Reading a nanobody interface on the sulfurtransferase TusE

The surface of TusE that this nanobody covers is built around a helix displaying an arginine, a tyrosine and a glutamate. Beside it lie a loop carrying proline and leucine, an acidic stretch, and further helical residues, both nonpolar and basic. All structures and binding effects described here are computed predictions, not measurements.

Target sequence: MATIELGGKVFEIDGDGFLTDPAVWNDEVATLFAKADGIEEMNDKHWAIVRIIRNNFEEKGNAPMIRMICQETGLKLREIYELFPLGPARGACRVAGLPKPDGCV

Starting nanobody: QVQLVESGGGLVQAGGSLRLSCAASGFTVSDSAMRWYRQAPGKEREWVAAITPSGYLKYYADSVKGRFTISRDNAKNTVYLQMNSLKPEDTAVYYCNVAIFDDDDSEEEYWGQGTQVTVSA

Predicted complex (target, then binder):
């Protein structure tokens, strides 16, 4: 079991940096994880992506397909990488407080 | 076939500088987000820097911000990491990384073999 300290708070994470207990996640936690990836402030597009991912996880228990994120936001895949440089999985899903995705995102 | 080959590592005294290179083949660096990671002995691999497909946005981990600069040369299909004001804590194997989506909406990550950077006190 690993931990990370962000903004003076300690979070339990897996070996790839994903939050191990999704129940501790909230908007503040999301901003702290985003800052760890160099995203100093999350804009409306960042939040749109994170909300889609979080809602899908809470409803279906997994990360959404990247195609769904692009369709719902109107963003191209390249634009998602502009916003989350580590991509939809290591970047956006991690910021959304998901456990490590098992497949496509 | 996607390949990433890092070079430019070495031994340097604290306060010194090195420039790492990542020569890419099998894809175009400006079509993808390119990243640098590092792994120190006994530690997990950690993200260091990224440059976005547009090249307009560059991101850095707090531990290197202000000291490291990521850049790329599209004509050479090569990404760079300029490391200044090096500290012993920067000692690690540095890896270049890319993620590419295939036809099935699967993200495939590719890693180079790494280049050793050793910073002596």
């Amino acid at each position: 079991m690993a931990t990370i300290e962000l903004g003076g708070k300690v979070f339990e994470i897996d070996g790839d940096g994903f939050l191990t207990d999704p129940a501790v996640w909230n908007d503040e936690v999301a901003t702290l994880f985003a800052k760890a990836d160099g995203i100093e402030e999350m804009n409306d597009k960042h939040w749109a992506i994170v909300r889609i991912i979080r809602n899908n996880f809470e409803e279906k228990g997994n990360a959404p397909m990247i195609r769904m994120i692009c369709q719902e936001t109107g963003l191209k895949l390249r634009e998602i990488y502009e916003l989350f440089p580590l991509g939809p999985a290591r970047g956006a899903c991690r910021v959304a407080g998901l456990p490590k995705p098992d497949g496509c995102v | 076939q996607v390949q990433l080959v890092e070079s430019g590592g070495g031994l340097v005294q604290a306060g010194g500088s090195l420039r790492l290179s990542c020569a890419a083949s099998g894809f175009t660096v400006s079509d993808s987000a390119m990243r640098w990671y590092r792994q120190a002995p006994g530690k997990e691999r950690e993200w260091v820097a990224a440059i976005t497909p547009s090249g307009y946005l560059k991101y850095y981990a707090d531990s290197v911000k202000g000291r490291f600069t990521i850049s790329r040369d599209n004509a050479k299909n090569t990404v760079y990491l300029q490391m200044n004001s090096l500290k012993p804590e920067d000692t690690a194997v540095y890896y270049c990384n890319v993620a590419i989506f295939d036809d099935d909406d699967s993200e495939e990550e590719y890693w180079g073999q790494g280049t050793q950077v050793t910073v002596s006190a």

Numbering is sequential along each chain and follows no antibody scheme. The binder's CDR1 lies against target R78 and Y81, CDR2 gathers around target E82, and CDR3 reaches target I66, L77 and R90. Each candidate makes a single substitution in the parent sequence, meaning the best design so far, and is compared with it.

Against the target, the P53->A form is predicted to perform far worse than the parent sequence. The CDR2 proline rests on target Y81, whereas the alanine variant yields no reliable complex. Proline both supplies a nonpolar ring and restricts the backbone, and either loss could matter.

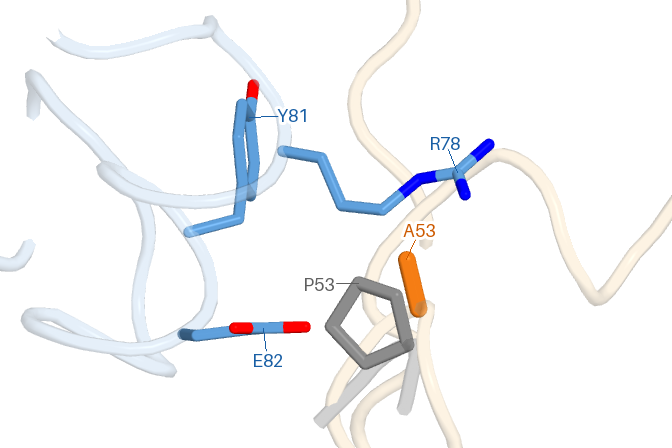
P53->A near target R78, Y81 and E82, with the old side chain gray, the new one orange and target residues blue. Only one of the repeated predictions is pictured each time, with dashes for its possible hydrogen bonds; the text goes by what most predictions agree on, which may be fewer bonds.

Next E107->P is evaluated, and the result is a much tighter predicted binder, which becomes the parent sequence. The CDR3 glutamate hydrogen bonds to target Y81, while proline lies against target I66, Y81 and V105. Binder P53 and F101 also gain contact with target R78, although F101 leaves target I66 and P88. A rigid, nonpolar ring probably suits this patch better than a carboxylate, which is costly to strip of water.

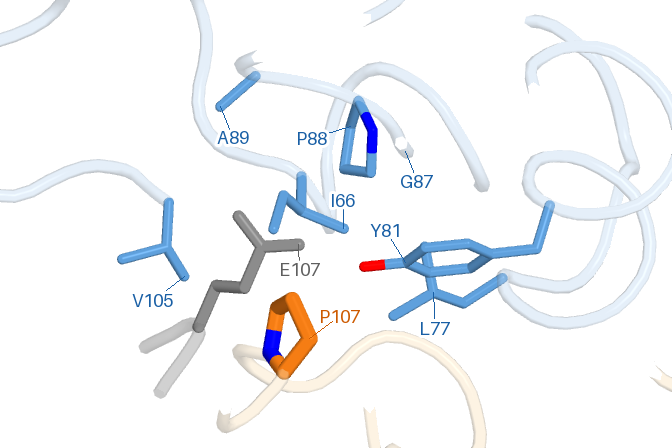
E107->P among target I66, L77, Y81, G87, P88, A89 and V105.

Testing P53->A on this new parent suggests far poorer binding. Proline sits against target R78 and Y81, but the alanine variant docks differently, making a backbone-to-backbone hydrogen bond with target E72. The proline seems to help hold the original binding arrangement in both backgrounds.

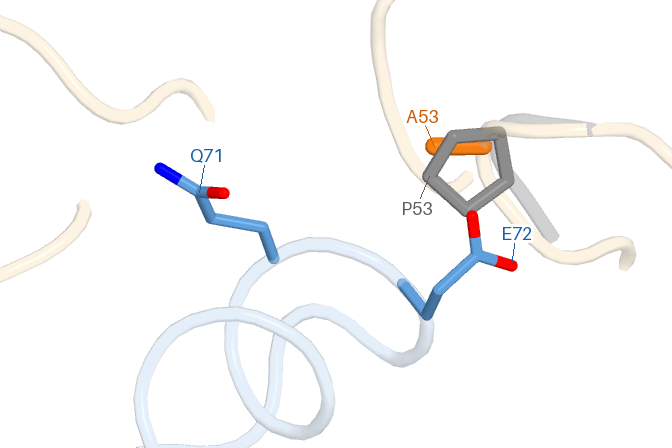
P53->A near target Q71 and E72, with the old binder laid onto the new pose.

The K58->T form is predicted to perform on a par with the parent sequence, which is kept. Neither side chain at this CDR2 position makes lasting contact with the target, so the lost charge and length apparently matter little.

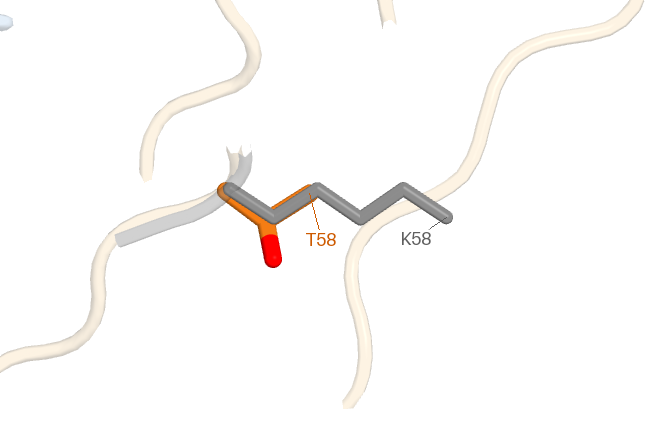
K58->T, with no target residue close enough to be drawn.

With G55->E, the nanobody is expected to bind much more loosely. This CDR2 glycine has no stable target contact, yet the glutamate variant cannot be placed with confidence. The turn may need backbone angles that glycine adopts easily, or the added negative charge may be repelled by target E82.

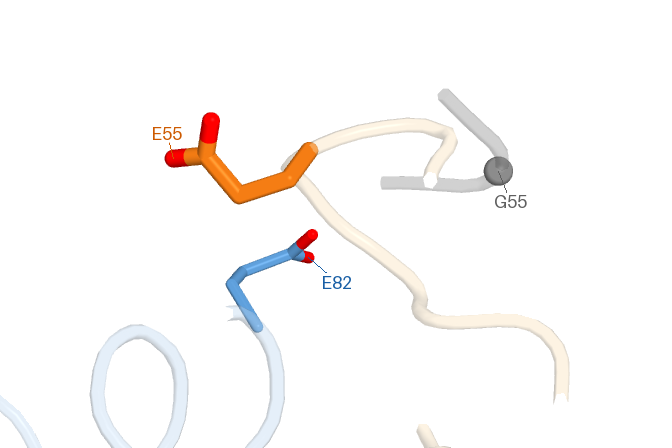
G55->E near target E82, with the variant laid onto the earlier design's pose.

Modelling A99->V points to far poorer binding. The CDR3 alanine fits against target Y81, and with valine no dependable complex emerges. Valine branches right next to the backbone, so it may crowd a space that accommodates little more than a methyl group.

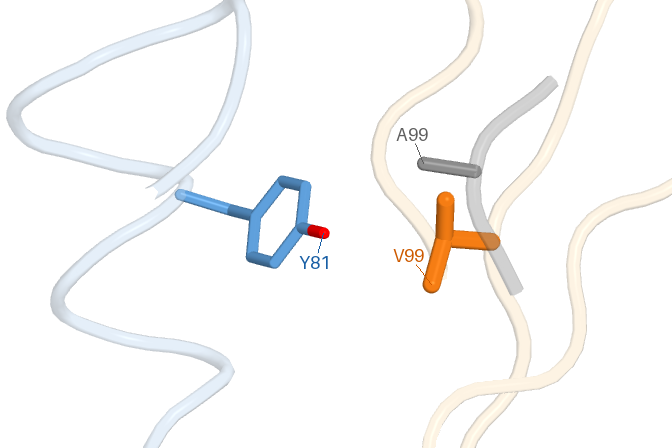
A99->V beside target Y81.

The A33->L form is predicted to fare far worse than the parent sequence. Leucine at this CDR1 position still touches target Y81, as alanine does. However, binder S30 loses its backbone hydrogen bond to target R78, binder R35 stops packing against target L86, and binder P53 leaves target Y81. Binder E44 also approaches the like-charged target D16. The bulkier side chain plausibly pushes its neighbours out of position.

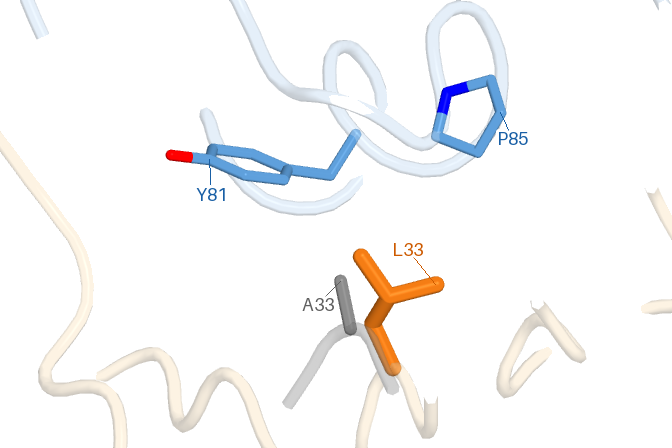
A33->L beside target Y81 and P85.

When S32->N is evaluated, the result is a much looser predicted binder. Neither residue at this CDR1 position engages the target steadily, and binder A50 and P53 even gain contact with target P85 and E82, respectively. The contacts do not explain the loss, though a change in loop shape is possible.

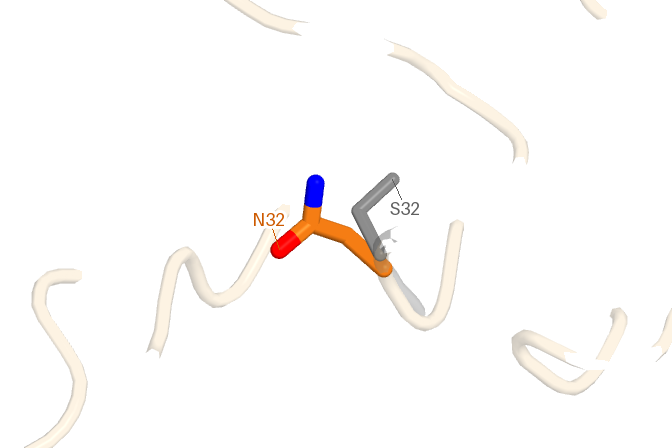
S32->N, with no target residue close enough to be drawn.

The calculation for T28->A suggests essentially unchanged binding, and the parent sequence stays. This CDR1 position has no persistent target contact before or after, so the threonine hydroxyl appears dispensable.

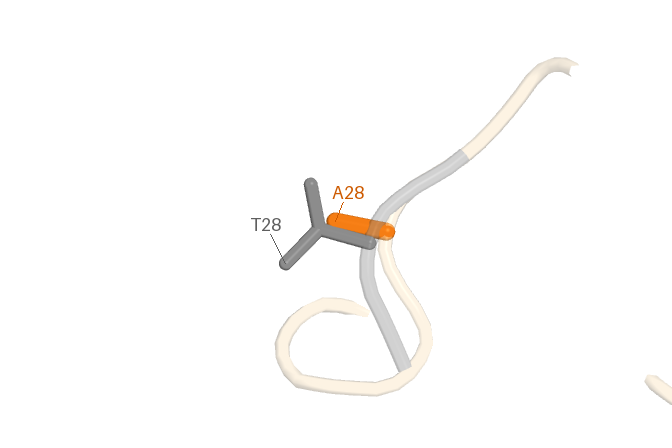
T28->A, with no target residue close enough to be drawn.

Against the target, the A33->I form is predicted to perform far worse. Alanine nestles against target Y81, while isoleucine leaves the model without a trustworthy arrangement. Taken with the leucine result, this implies that space is limited here, however attractive a larger hydrophobic group may look beside an aromatic ring.

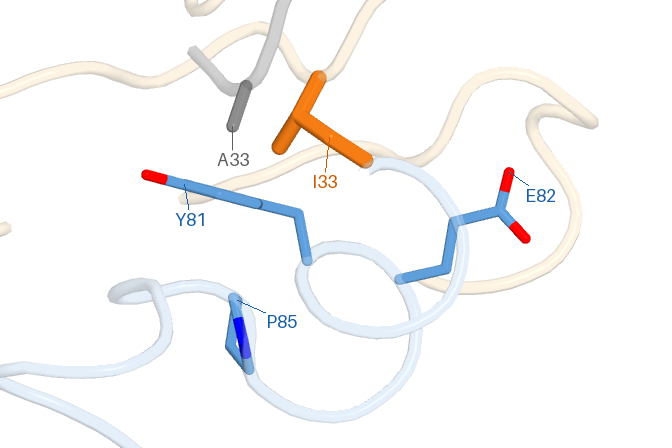
A33->I beside target Y81, E82 and P85.

The L57->N substitution gives a tighter predicted binder and is carried into the parent sequence. In CDR2, leucine merely leans on target E82, whereas asparagine hydrogen bonds to it, as binder T52 and S54 also do. An amide donor is a natural partner for a carboxylate, and that match seems to outweigh the loss of the salt bridge between binder D105 and target R67.

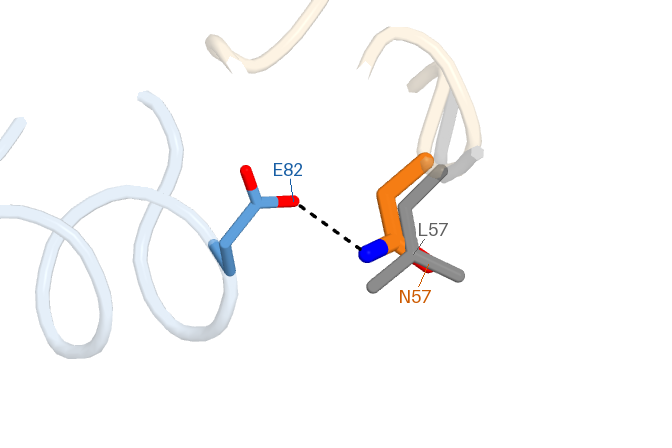
L57->N beside target E82.

Modelling D31->E suggests about the same binding, so aspartate is retained. The CDR1 aspartate forms a salt bridge with target R78, which the longer glutamate only grazes. This particular ion pair may therefore contribute little, as is common where charges remain exposed to water.

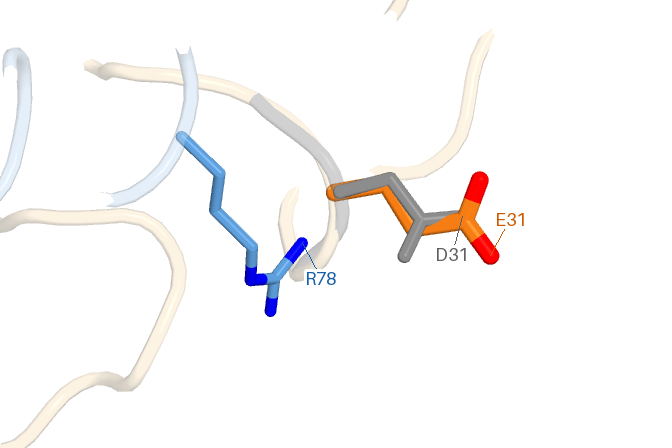
D31->E beside target R78.

The Y59->N form is predicted to perform far worse than the parent sequence. The CDR2 tyrosine spans target G38, I39 and P85 and hydrogen bonds to the backbone of target E82. Asparagine keeps contact with G38 and P85 and bonds to the G38 backbone, but no longer reaches I39 or E82. Binder P107 gains contact with target V105, yet these gains apparently cannot replace the broad ring and its distant hydroxyl.

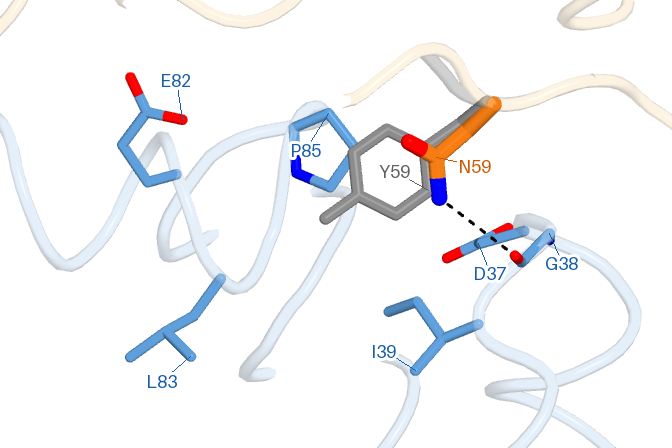
Y59->N among target D37, G38, I39, E82, L83 and P85.

With P53->H, the binder is expected to hold the target much more loosely. Proline contacts target R78 in the current parent, and the histidine variant settles into no convincing complex. Since both a smaller and a larger replacement fare badly, proline's particular shape and backbone restraint are the likely requirement.

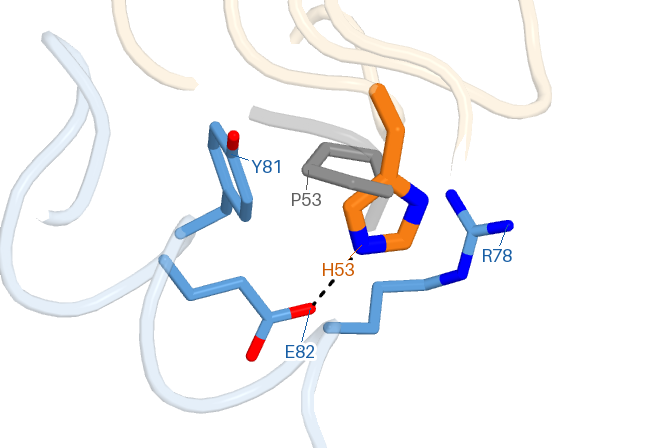
P53->H near target R78, Y81 and E82.

The calculation for E109->D indicates poorer binding. Both acids at this CDR3 position form a salt bridge with target R90, so the contacts alone do not account for the difference. The longer glutamate may simply meet the arginine with less strain.

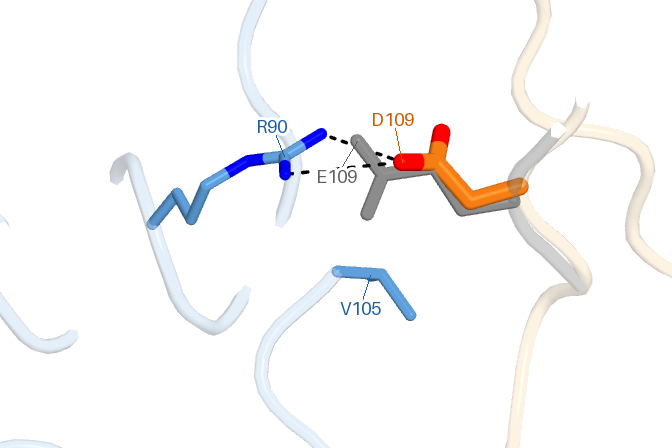
E109->D near target R90 and V105.

Against the target, the F101->R form is predicted to perform worse than the parent sequence. The CDR3 phenylalanine lies across target L77, R78 and Y81, while arginine only brushes target I66 and L77. Binder A99 and P107 also lose contact with target Y81. A flexible cation is probably a poor cover for a largely nonpolar patch bordered by the target's own arginine.

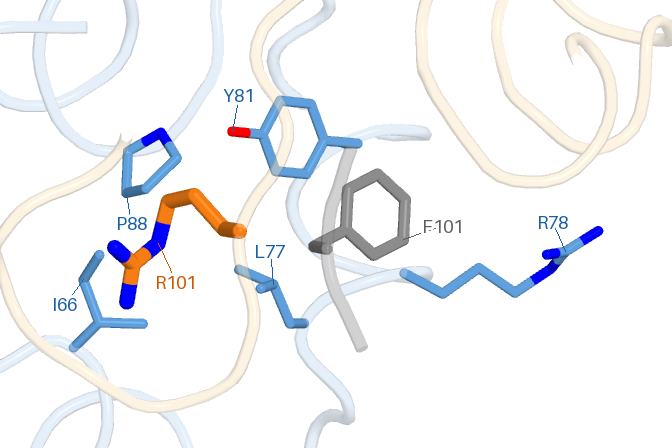
F101->R among target I66, L77, R78, Y81 and P88.

The best design overall carries E107->P and L57->N. It is predicted to bind far better than the starting nanobody, and its interface is modelled with confidence.

Final nanobody: QVQLVESGGGLVQAGGSLRLSCAASGFTVSDSAMRWYRQAPGKEREWVAAITPSGYNKYYADSVKGRFTISRDNAKNTVYLQMNSLKPEDTAVYYCNVAIFDDDDSPEEYWGQGTQVTVSA

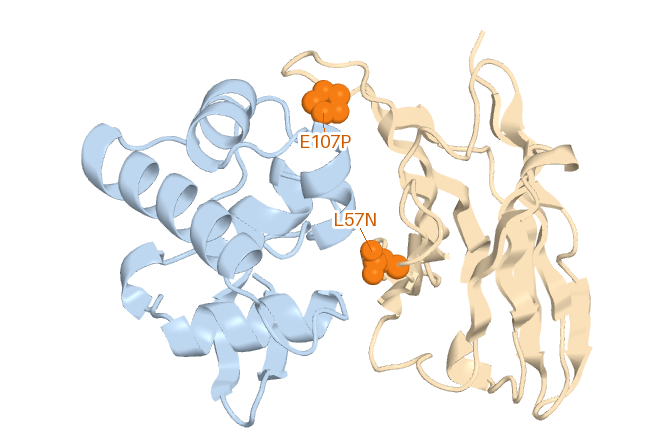
The whole final complex, with the target pale blue, the binder pale orange and side chains that differ from the start shown as orange spheres.

The predictions favor a binder that fits closely around target Y81 and its neighbours. That means small alanines at binder positions 33 and 99, an aromatic ring at 101 across target L77, R78 and Y81, and prolines at 53, against target R78, and at 107, against target I66 and Y81. For target E82 they favor neutral hydrogen bond donors, with binder N57 joining T52 and S54, and a tyrosine at 59 long enough to reach its backbone while covering target G38, I39 and P85. Opposite target R90, glutamate is preferred to aspartate at binder 109. Binder R35 and W47 also contact target L86, but their importance is untested.

The changes to avoid, by these predictions, are extra bulk at binder 33 or 99, replacement of the proline at 53, a short side chain at 59 and a positive charge at 101. Binder G55 and S32 are also best kept despite lacking steady target contacts, whereas positions 28, 31 and 58 tolerate the substitutions tried.